# Mutating a minibinder against a PEP-CTERM protein

The target is a PEP-CTERM protein-sorting domain-containing protein from the Telluria group.

Target sequence: MKPCMRHLAAGVTATLLLFNFSATAHAAVADASSADATLAGSPADAFVFVSGWNPHAGPDGNRSGLAPAFDPYGSGAWTLLDKYDHRADFRNLGPLRFTFSETSSTTGVWSVTNTSATTGVTLDLAFAIHAGSPGAAWLFDDQAILPGQTLDGTWEVRWTNRAGVPPDFSSLALFGRDVVFAPVPEPGAVGMLLAGLGVLFLRRRQRS

Starting binder: GTIVDLEYNLGGLVVPYRYEVDDPLYKINIEVIRDTIKLVKSGKISFSSDEEAQAYVNKEIEKKEAAQ

Computed backbone of the complex, before any changes:
Amino acid sequence: MKPCMRHLAAGVTATLLLFNFSATAHAAVADASSADATLAGSPADAFVFVSGWNPHAGPDGNRSGLAPAFDPYGSGAWTLLDKYDHRADFRNLGPLRFTFSETSSTTGVWSVTNTSATTGVTLDLAFAIHAGSPGAAWLFDDQAILPGQTLDGTWEVRWTNRAGVPPDFSSLALFGRDVVFAPVPEPGAVGMLLAGLGVLFLRRRQRS
Amino acid sequence: GTIVDLEYNLGGLVVPYRYEVDDPLYKINIEVIRDTIKLVKSGKISFSSDEEAQAYVNKEIEKKEAAQ
């Protein structure tokens, strides 16, 4: 299968045609894309794939793959919100609670719940997976989660290992940037805001 | 060097990039993407296809590279 990444014209691509059909010692991004992870029915705003990166590593996670890749959307520092692997469940130390489950070793679902009864949260959310030697992350920019609200998502590993197949999920790390907690106004005002955003989103998805 | 693959949604259009982490164009690419996102969000520019968005970003990167 050909590499799924297009070559960029006009000298912006510094990497020569190093990937080919021959068996190599390297993992490849293959068909992986920003659409492979969703939250609240929307694909990610950005995606990064980095050879040899393990976002889950260390007590505070490894943020090295997030910056500068996601800096176009914001300038705050990334902090670990929670992490998960088959040996250690989510730590559940803050008001955001996460779930993660595998439908297969390379696909599944996830969620985030704001467990505060009274305060909404806004944040940039990075969903980062380690599978095989590389790590990848999906950015969900400017997320708003109402008190008690759960947002549901999907995930898929579509990069490939040296054998040319998607590697099994290994670990997950969730990072936040520009995290703000604020009291939520009366439900009617929030409802009108959400309805307005929904109308704009539906118009953008409308095929003519 | 370490290979980085990136993808940005510019108003629903996807712009992929591939480079090595120590590539001097990495910083320029990030700066151009930041500027482009600001212009798209403010309504000052828009794209009708992924190819158009890619061409715009490539041209802006060339401008910054030449200005060094």
């Amino acid at each position: 299968m050909k590499p799924c990444m297009r070559h960029l014209a006009a000298g912006v691509t510094a990497t020569l045609l190093l990937f080919n059909f021959s068996a190599t010692a390297h993992a490849a991004v293959a068909d992986a894309s920003s659409a492979d992870a969703t939250l609240a029915g929307s694909p990610a705003d950005a995606f990064v794939f980095v050879s040899g990166w393990n976002p889950h590593a260390g007590p505070d996670g490894n943020r090295s793959g997030l910056a500068p890749a996601f800096d176009p959307y914001g300038s705050g520092a990334w902090t670990l919100l929670d992490k998960y692997d088959h040996r250690a469940d989510f730590r559940n130390l803050g008001p955001l609670r996460f779930t993660f489950s595998e439908t297969s070793s390379t696909t599944g679902v996830w969620s985030v719940t704001n467990t505060s009864a009274t305060t909404g949260v806004t944040l940039d959310l990075a969903f980062a997976i380690h599978a095989g030697s590389p790590g990848a992350a999906w950015l969900f920019d400017d997320q708003a989660i109402l008190p008690g609200q759960t947002l549901d998502g999907t995930w898929e590993v579509r990069w490939t290992n040296r054998a040319g197949v998607p590697p099994d999920f290994s670990s997950l790390a969730l990072f936040g940037r520009d995290v703000v907690f604020a009291p939520v106004p009366e439900p009617g005002a929030v409802g009108m805001l959400l309805a307005g955003l929904g109308v704009l989103f539906l118009r953008r998805r409308q095929r003519s | 060097g370490t290979i980085v693959d990136l993808e940005y949604n510019l108003g629903g259009l996807v712009v992929p990039y591939r480079y090595e982490v120590d590539d001097p164009l990495y910083k320029i690419n990030i700066e151009v993407i930041r500027d482009t996102i600001k212009l798209v969000k403010s309504g000052k520019i828009s794209f009708s296809s992924d190819e158009e968005a890619q061409a715009y970003v490539n041209k802006e990167i060339e401008k910054k590279e030449a200005a060094q």

Every structure and binding effect here is a computer prediction, not a measurement.

## 1. Asparagine in place of Asp5

The mutant with asparagine in place of the binder's Asp5 is predicted to perform worse than the starting design, our first baseline. Asp5 lies in the binder's first strand, pairs backbone to backbone with target Phe49, and rests against target Val29 and Phe49. Asparagine keeps the pairing and the Val29 contact, but the Phe49 packing goes and the binder shifts. The side chains are similar in size, so the charge may matter. Asp5 stays.

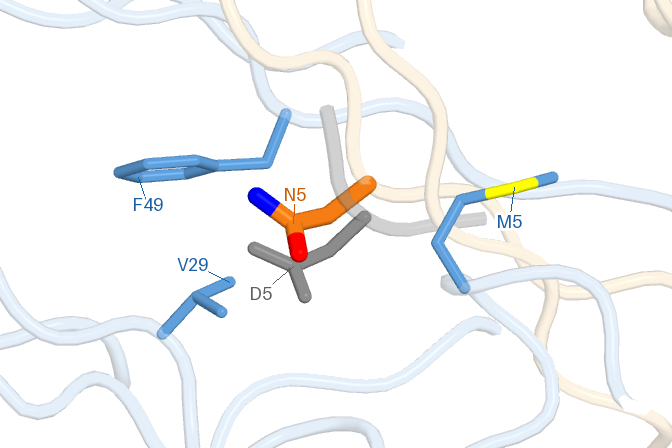
Asparagine (orange) in place of binder Asp5 (gray), with target Met5, Val29 and Phe49 in blue. In every panel, a dashed line is a polar contact in that particular model; some don't hold up in repeat predictions, and the text doesn't count them.

## 2. Aspartate in place of Leu6

Per the model, binding drops sharply with aspartate in place of Leu6. This strand leucine sits against target Val48 and Ala69, whereas the mutant has no reliable docking position. A charged group probably pays too much to shed its water beside those nonpolar side chains. Leu6 is kept.

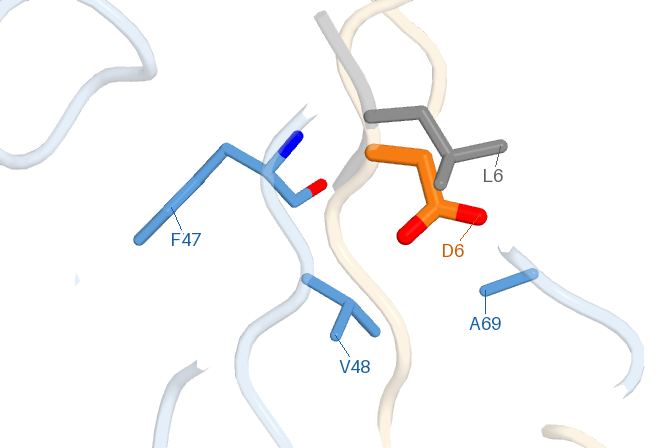
Aspartate in place of Leu6, with target Phe47, Val48 and Ala69.

## 3. Isoleucine in place of Glu7

Isoleucine in place of Glu7 is flagged for a possible large loss of predicted affinity. From the same strand, Glu7 contacts target Ser33, Ser34 and Phe47, hydrogen-bonds to both the side chain and backbone of Ser34, and pairs with the Phe47 backbone. The mutant cannot be placed with confidence, plausibly because a hydrocarbon side chain cannot bond to Ser34. The baseline stands.

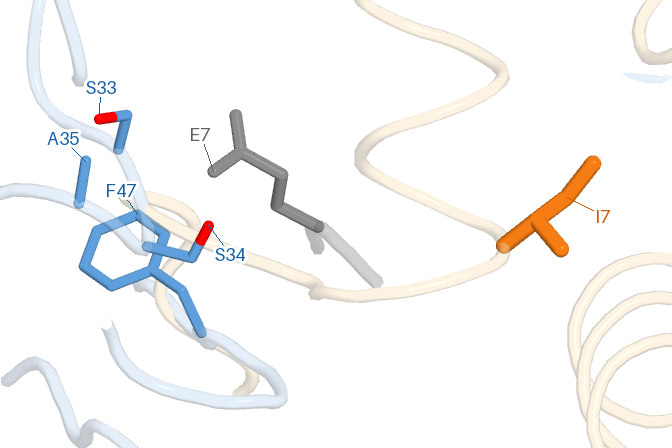
Isoleucine in place of Glu7, overlaid on the earlier pose, with target Ser33, Ser34, Ala35 and Phe47.

## 4. Arginine in place of Lys41

The thing to know about arginine in place of Lys41 is that it greatly strengthens the predicted interaction. Lys41, in the binder's first helix, forms a salt bridge with target Asp141. In a shifted pose, arginine bridges to both Asp141 and Asp142 and lies against target Tyr73. Its broad, flat guanidinium group likely suits a spot where carboxylates sit near an aromatic ring. Arg41 joins the baseline.

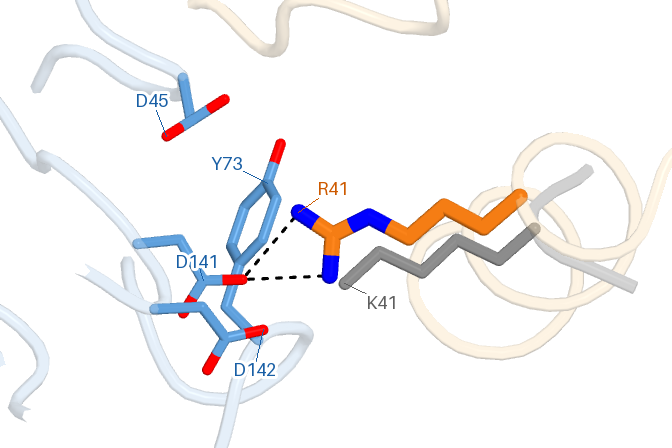
Arginine in place of Lys41, with target Asp45, Tyr73, Asp141 and Asp142.

## 5. Alanine in place of Asp5

With alanine in place of Asp5, the modelled complex is much weaker than the new baseline. Like asparagine, alanine retains the contact with target Val29 and the backbone pairing but stops packing against Phe49.

The binder also moves. Its Thr2 gains hydrogen bonds to target Ser51 and its Ile3 meets Val48, while its Val4, Tyr8 and Ile37 lose touch with target Val50, Ala46 and Pro72, respectively. Both neutral replacements suggest that aspartate helps seat the strand, and it stays.

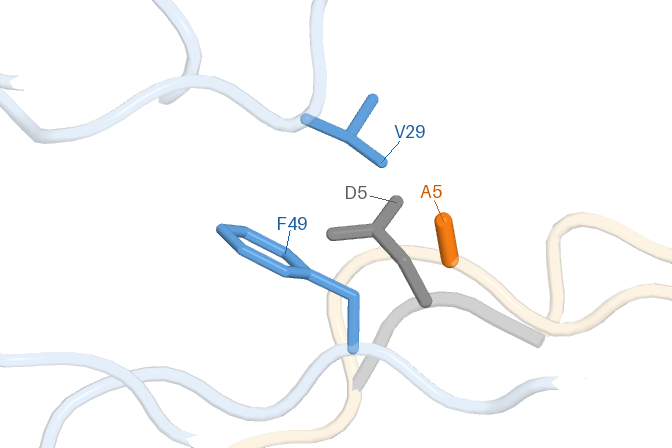
Alanine in place of Asp5, with target Val29 and Phe49.

## 6. Methionine in place of Glu7

The form with methionine in place of Glu7 is predicted to perform far worse than the baseline. Glutamate's network with target Ser33, Ser34 and Phe47 gives way to an uncertain binding mode. Methionine is long and flexible, so isoleucine's branching was probably not the whole problem: both lack the carboxylate. Glu7 remains.

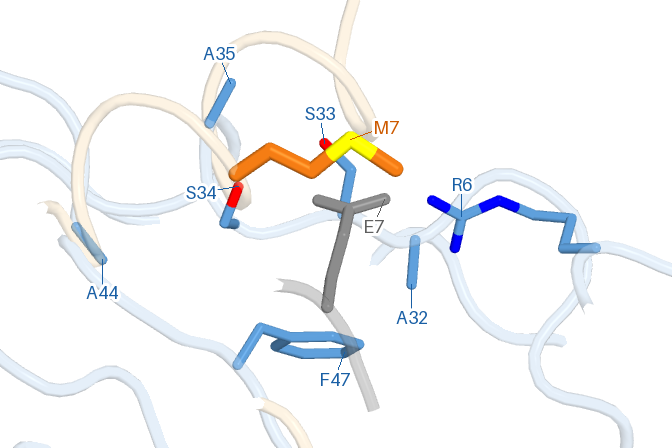
Methionine in place of Glu7, overlaid on the earlier pose, with target residues including Ser33, Ser34 and Phe47.

## 7. Tryptophan in place of Ile30

Computed binding moves steeply downward with tryptophan in place of Ile30. This first-helix isoleucine leans on target Pro72. Tryptophan touches Pro72 and also Asp71, but the binder repositions and its Arg34 loses a hydrogen bond to the Asp71 backbone. The bulky ring may push the helix out of its seat. Ile30 is retained.

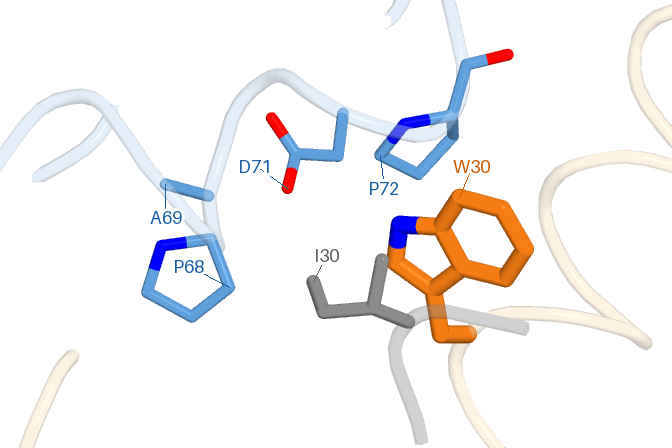
Tryptophan in place of Ile30, with target Pro68, Ala69, Asp71 and Pro72.

## 8. Isoleucine in place of Tyr8

The prediction flags a possible affinity loss for isoleucine in place of Tyr8. Tyr8 reaches from the strand to target Ala46, Pro72 and Tyr73, and hydrogen-bonds to the Ala69 backbone. Isoleucine only grazes Asp45 and Tyr73, and seems too short for the job.

As the pose changes, binder Val4 trades target Val50 for Ala69, binder Tyr19 and Val21 pick up Pro68, and binder Asp5 loses its packing against Val29 and Phe49. The mutation is dropped.

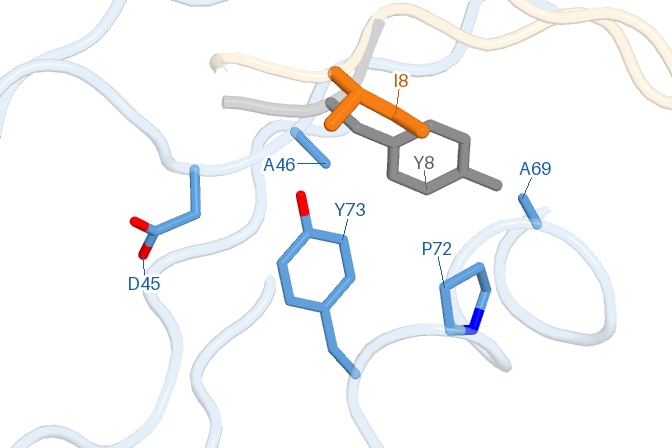
Isoleucine in place of Tyr8, with target Asp45, Ala46, Ala69, Pro72 and Tyr73.

## 9. Phenylalanine in place of Tyr8

Phenylalanine in place of Tyr8 weakens the predicted interaction. The ring still meets target Pro72 and Tyr73, but the Ala69 hydrogen bond and Ala46 contact disappear, and in the altered pose binder Asp5 no longer packs against Phe49. Only the hydroxyl is removed, which suggests it helps anchor the ring. Tyr8 stays.

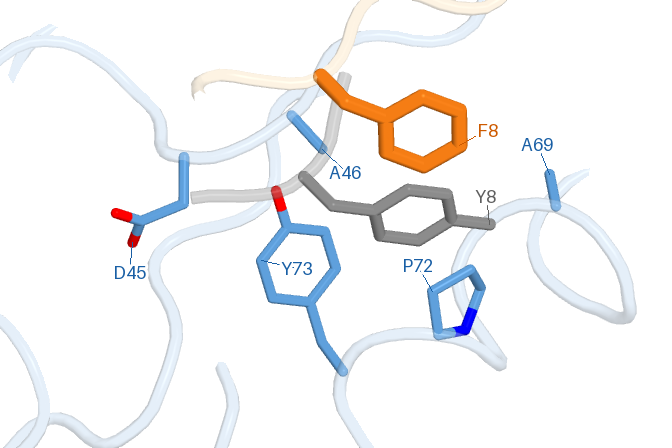
Phenylalanine in place of Tyr8, with target Asp45, Ala46, Ala69, Pro72 and Tyr73.

## 10. Isoleucine in place of Glu7, alongside Arg41

When isoleucine in place of Glu7 is introduced into the Arg41 baseline, the predicted complex is far weaker. Where glutamate bonded to target Ser34, the mutant again yields no trustworthy arrangement. Arg41 apparently cannot compensate, and Glu7 is kept.

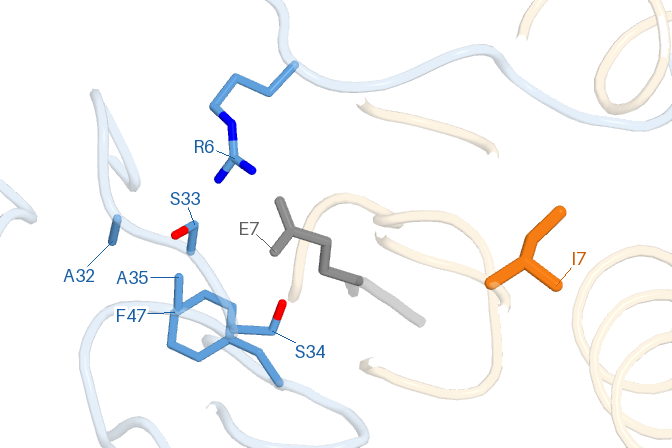
Isoleucine in place of Glu7, overlaid on the earlier pose, with target residues including Ala32, Ser33, Ser34 and Phe47.

## 11. Aspartate in place of Asn9

The mutant with aspartate in place of Asn9 is predicted to perform far better than the baseline. Asn9, in the first strand, packs and pairs backbones with target Asp45 and hydrogen-bonds to the Ala44 backbone. Aspartate keeps both Asp45 interactions in a shifted pose, loses the Ala44 bond, and puts its negative charge near that of Asp45. That would normally look unfavorable, so these contacts don't explain the gain. Asp9 is carried forward with Arg41.

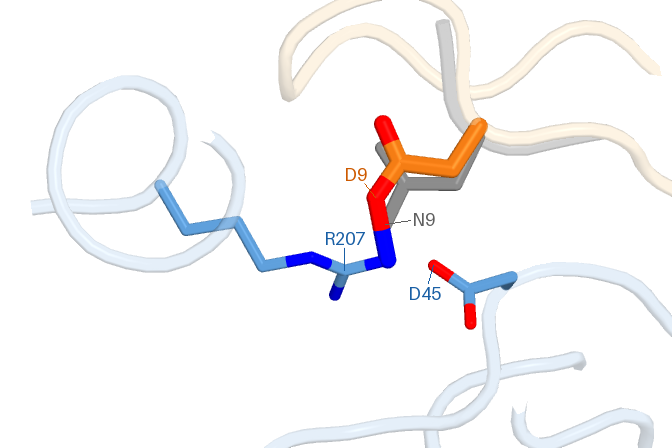
Aspartate in place of Asn9, with the old binder overlaid on the new pose and target Asp45 and Arg207 shown.

## 12. Aspartate in place of Glu62

Per the model, binding falls far below the updated baseline with aspartate in place of Glu62. In that baseline, this second-helix glutamate forms a salt bridge with target Arg6. Aspartate makes no lasting target contact, the binder shifts, and its Ile30 leaves target Pro68 and Ala69. With the same charge but one less methylene, aspartate probably lacks the reach. Glu62 remains.

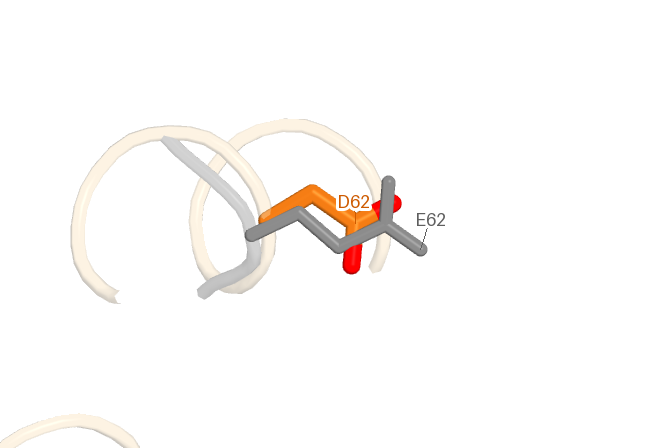
Aspartate in place of Glu62, with the old binder overlaid on the new pose and no target residue near enough to draw.

## 13. Alanine in place of Ile33

Alanine in place of Ile33 draws a flag for possible loss of computed affinity. Either side chain touches target Pro72 from the first helix. Elsewhere, binder Ile3 and Asp9 gain hydrogen bonds to target Ser51 and Tyr73, respectively, but binder Tyr8 loses its Ala46 contact and Ala69 bond. Isoleucine's bulk may help hold that tyrosine in position. The baseline is unchanged.

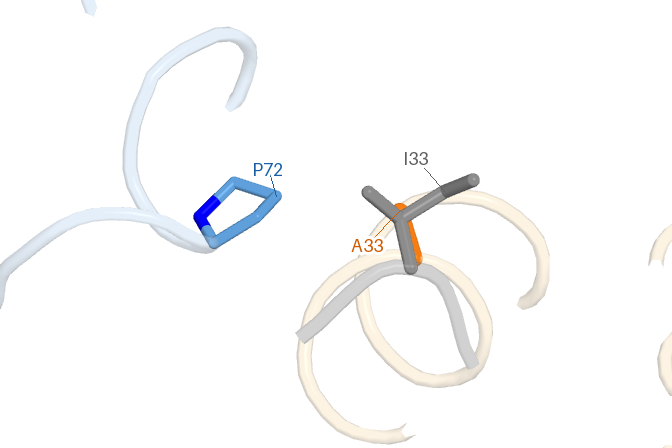
Alanine in place of Ile33, with target Pro72.

## 14. Glutamine in place of Val21

The main point about glutamine in place of Val21 is that it greatly weakens the modelled interaction. Neither residue at this binder loop position consistently touches the target, yet the pose moves and binder Ile30 loses target Pro68 and Ala69. Direct contacts offer no explanation, though valine may support the binder's own packing. Val21 stays.

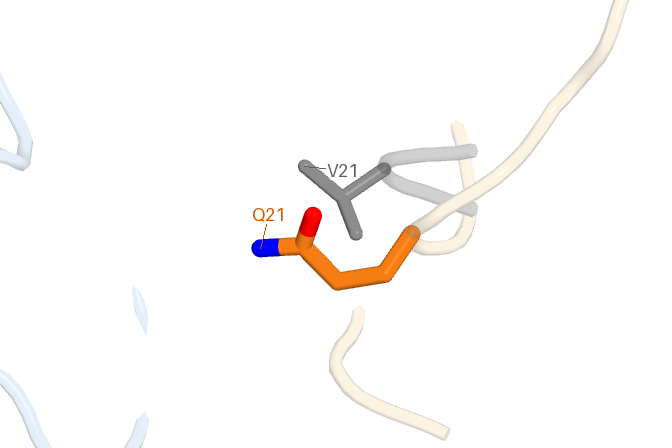
Glutamine in place of Val21, with the old binder overlaid on the new pose and no target residue near enough to draw.

## 15. Glutamate in place of Ile30

With glutamate in place of Ile30, the complex is expected to be much weaker. In the baseline, Ile30 covers target Pro68, Ala69 and Pro72, while the mutant finds no convincing placement. A carboxylate is likely a poor match for this nonpolar patch, especially with target Asp71 nearby. Ile30 is kept.

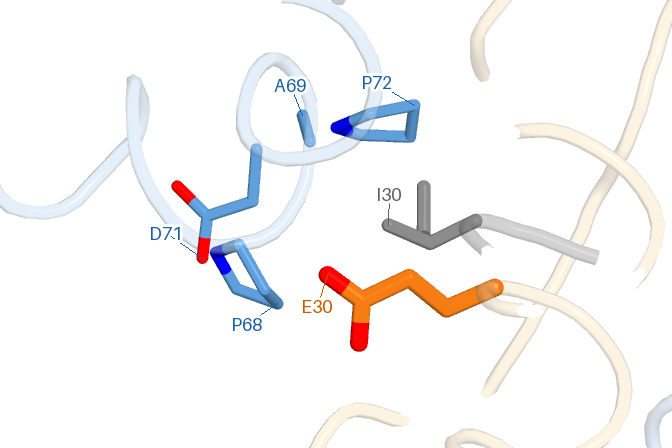
Glutamate in place of Ile30, with target Pro68, Ala69, Asp71 and Pro72.

## The resulting design and what the target wants

The best design has aspartate in place of Asn9 and arginine in place of Lys41. It is predicted to bind far better than the start, with a confidently modelled interface.

Final binder: GTIVDLEYDLGGLVVPYRYEVDDPLYKINIEVIRDTIKLVRSGKISFSSDEEAQAYVNKEIEKKEAAQ

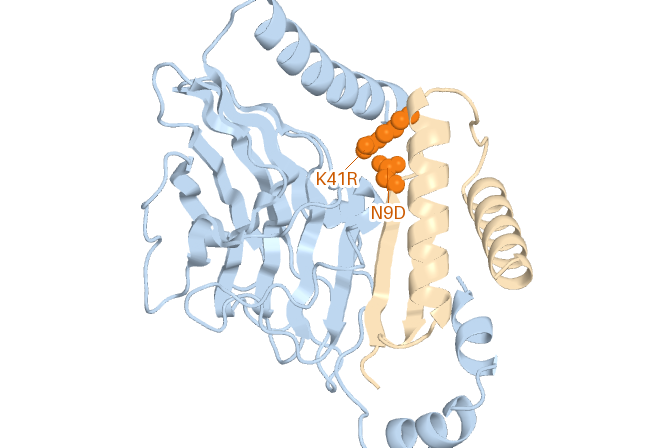
The final complex, with the target pale blue, the binder pale orange, and Asp9 and Arg41 as orange spheres.

The predictions favor a binder strand whose positions 5, 7 and 9 pair with the backbones of target Phe49, Phe47 and Asp45. Acidic side chains do best at all three among those tried: Glu7 bonds to target Ser34, Asp5 packs against Phe49, and Asp9's advantage is unexplained. Between them, the predictions prefer nonpolar Leu6 against target Val48 and Ala69, and Tyr8 with both its ring and hydroxyl.

On the binder's helices, they favor medium-sized hydrophobic residues, Ile30 and Ile33, around target Pro72. Long charged side chains complete the interface, with Arg41 meeting target Tyr73 and Asp141 (the Asp142 bridge is absent from the final model) and Glu62 reaching target Arg6.

The predictions argue against acids at binder positions 6 and 30, hydrophobic replacements for Glu7, a bulky ring at 30, and shortening Ile33 or Glu62. They also favor keeping Val21, even though it has no steady contact with the target.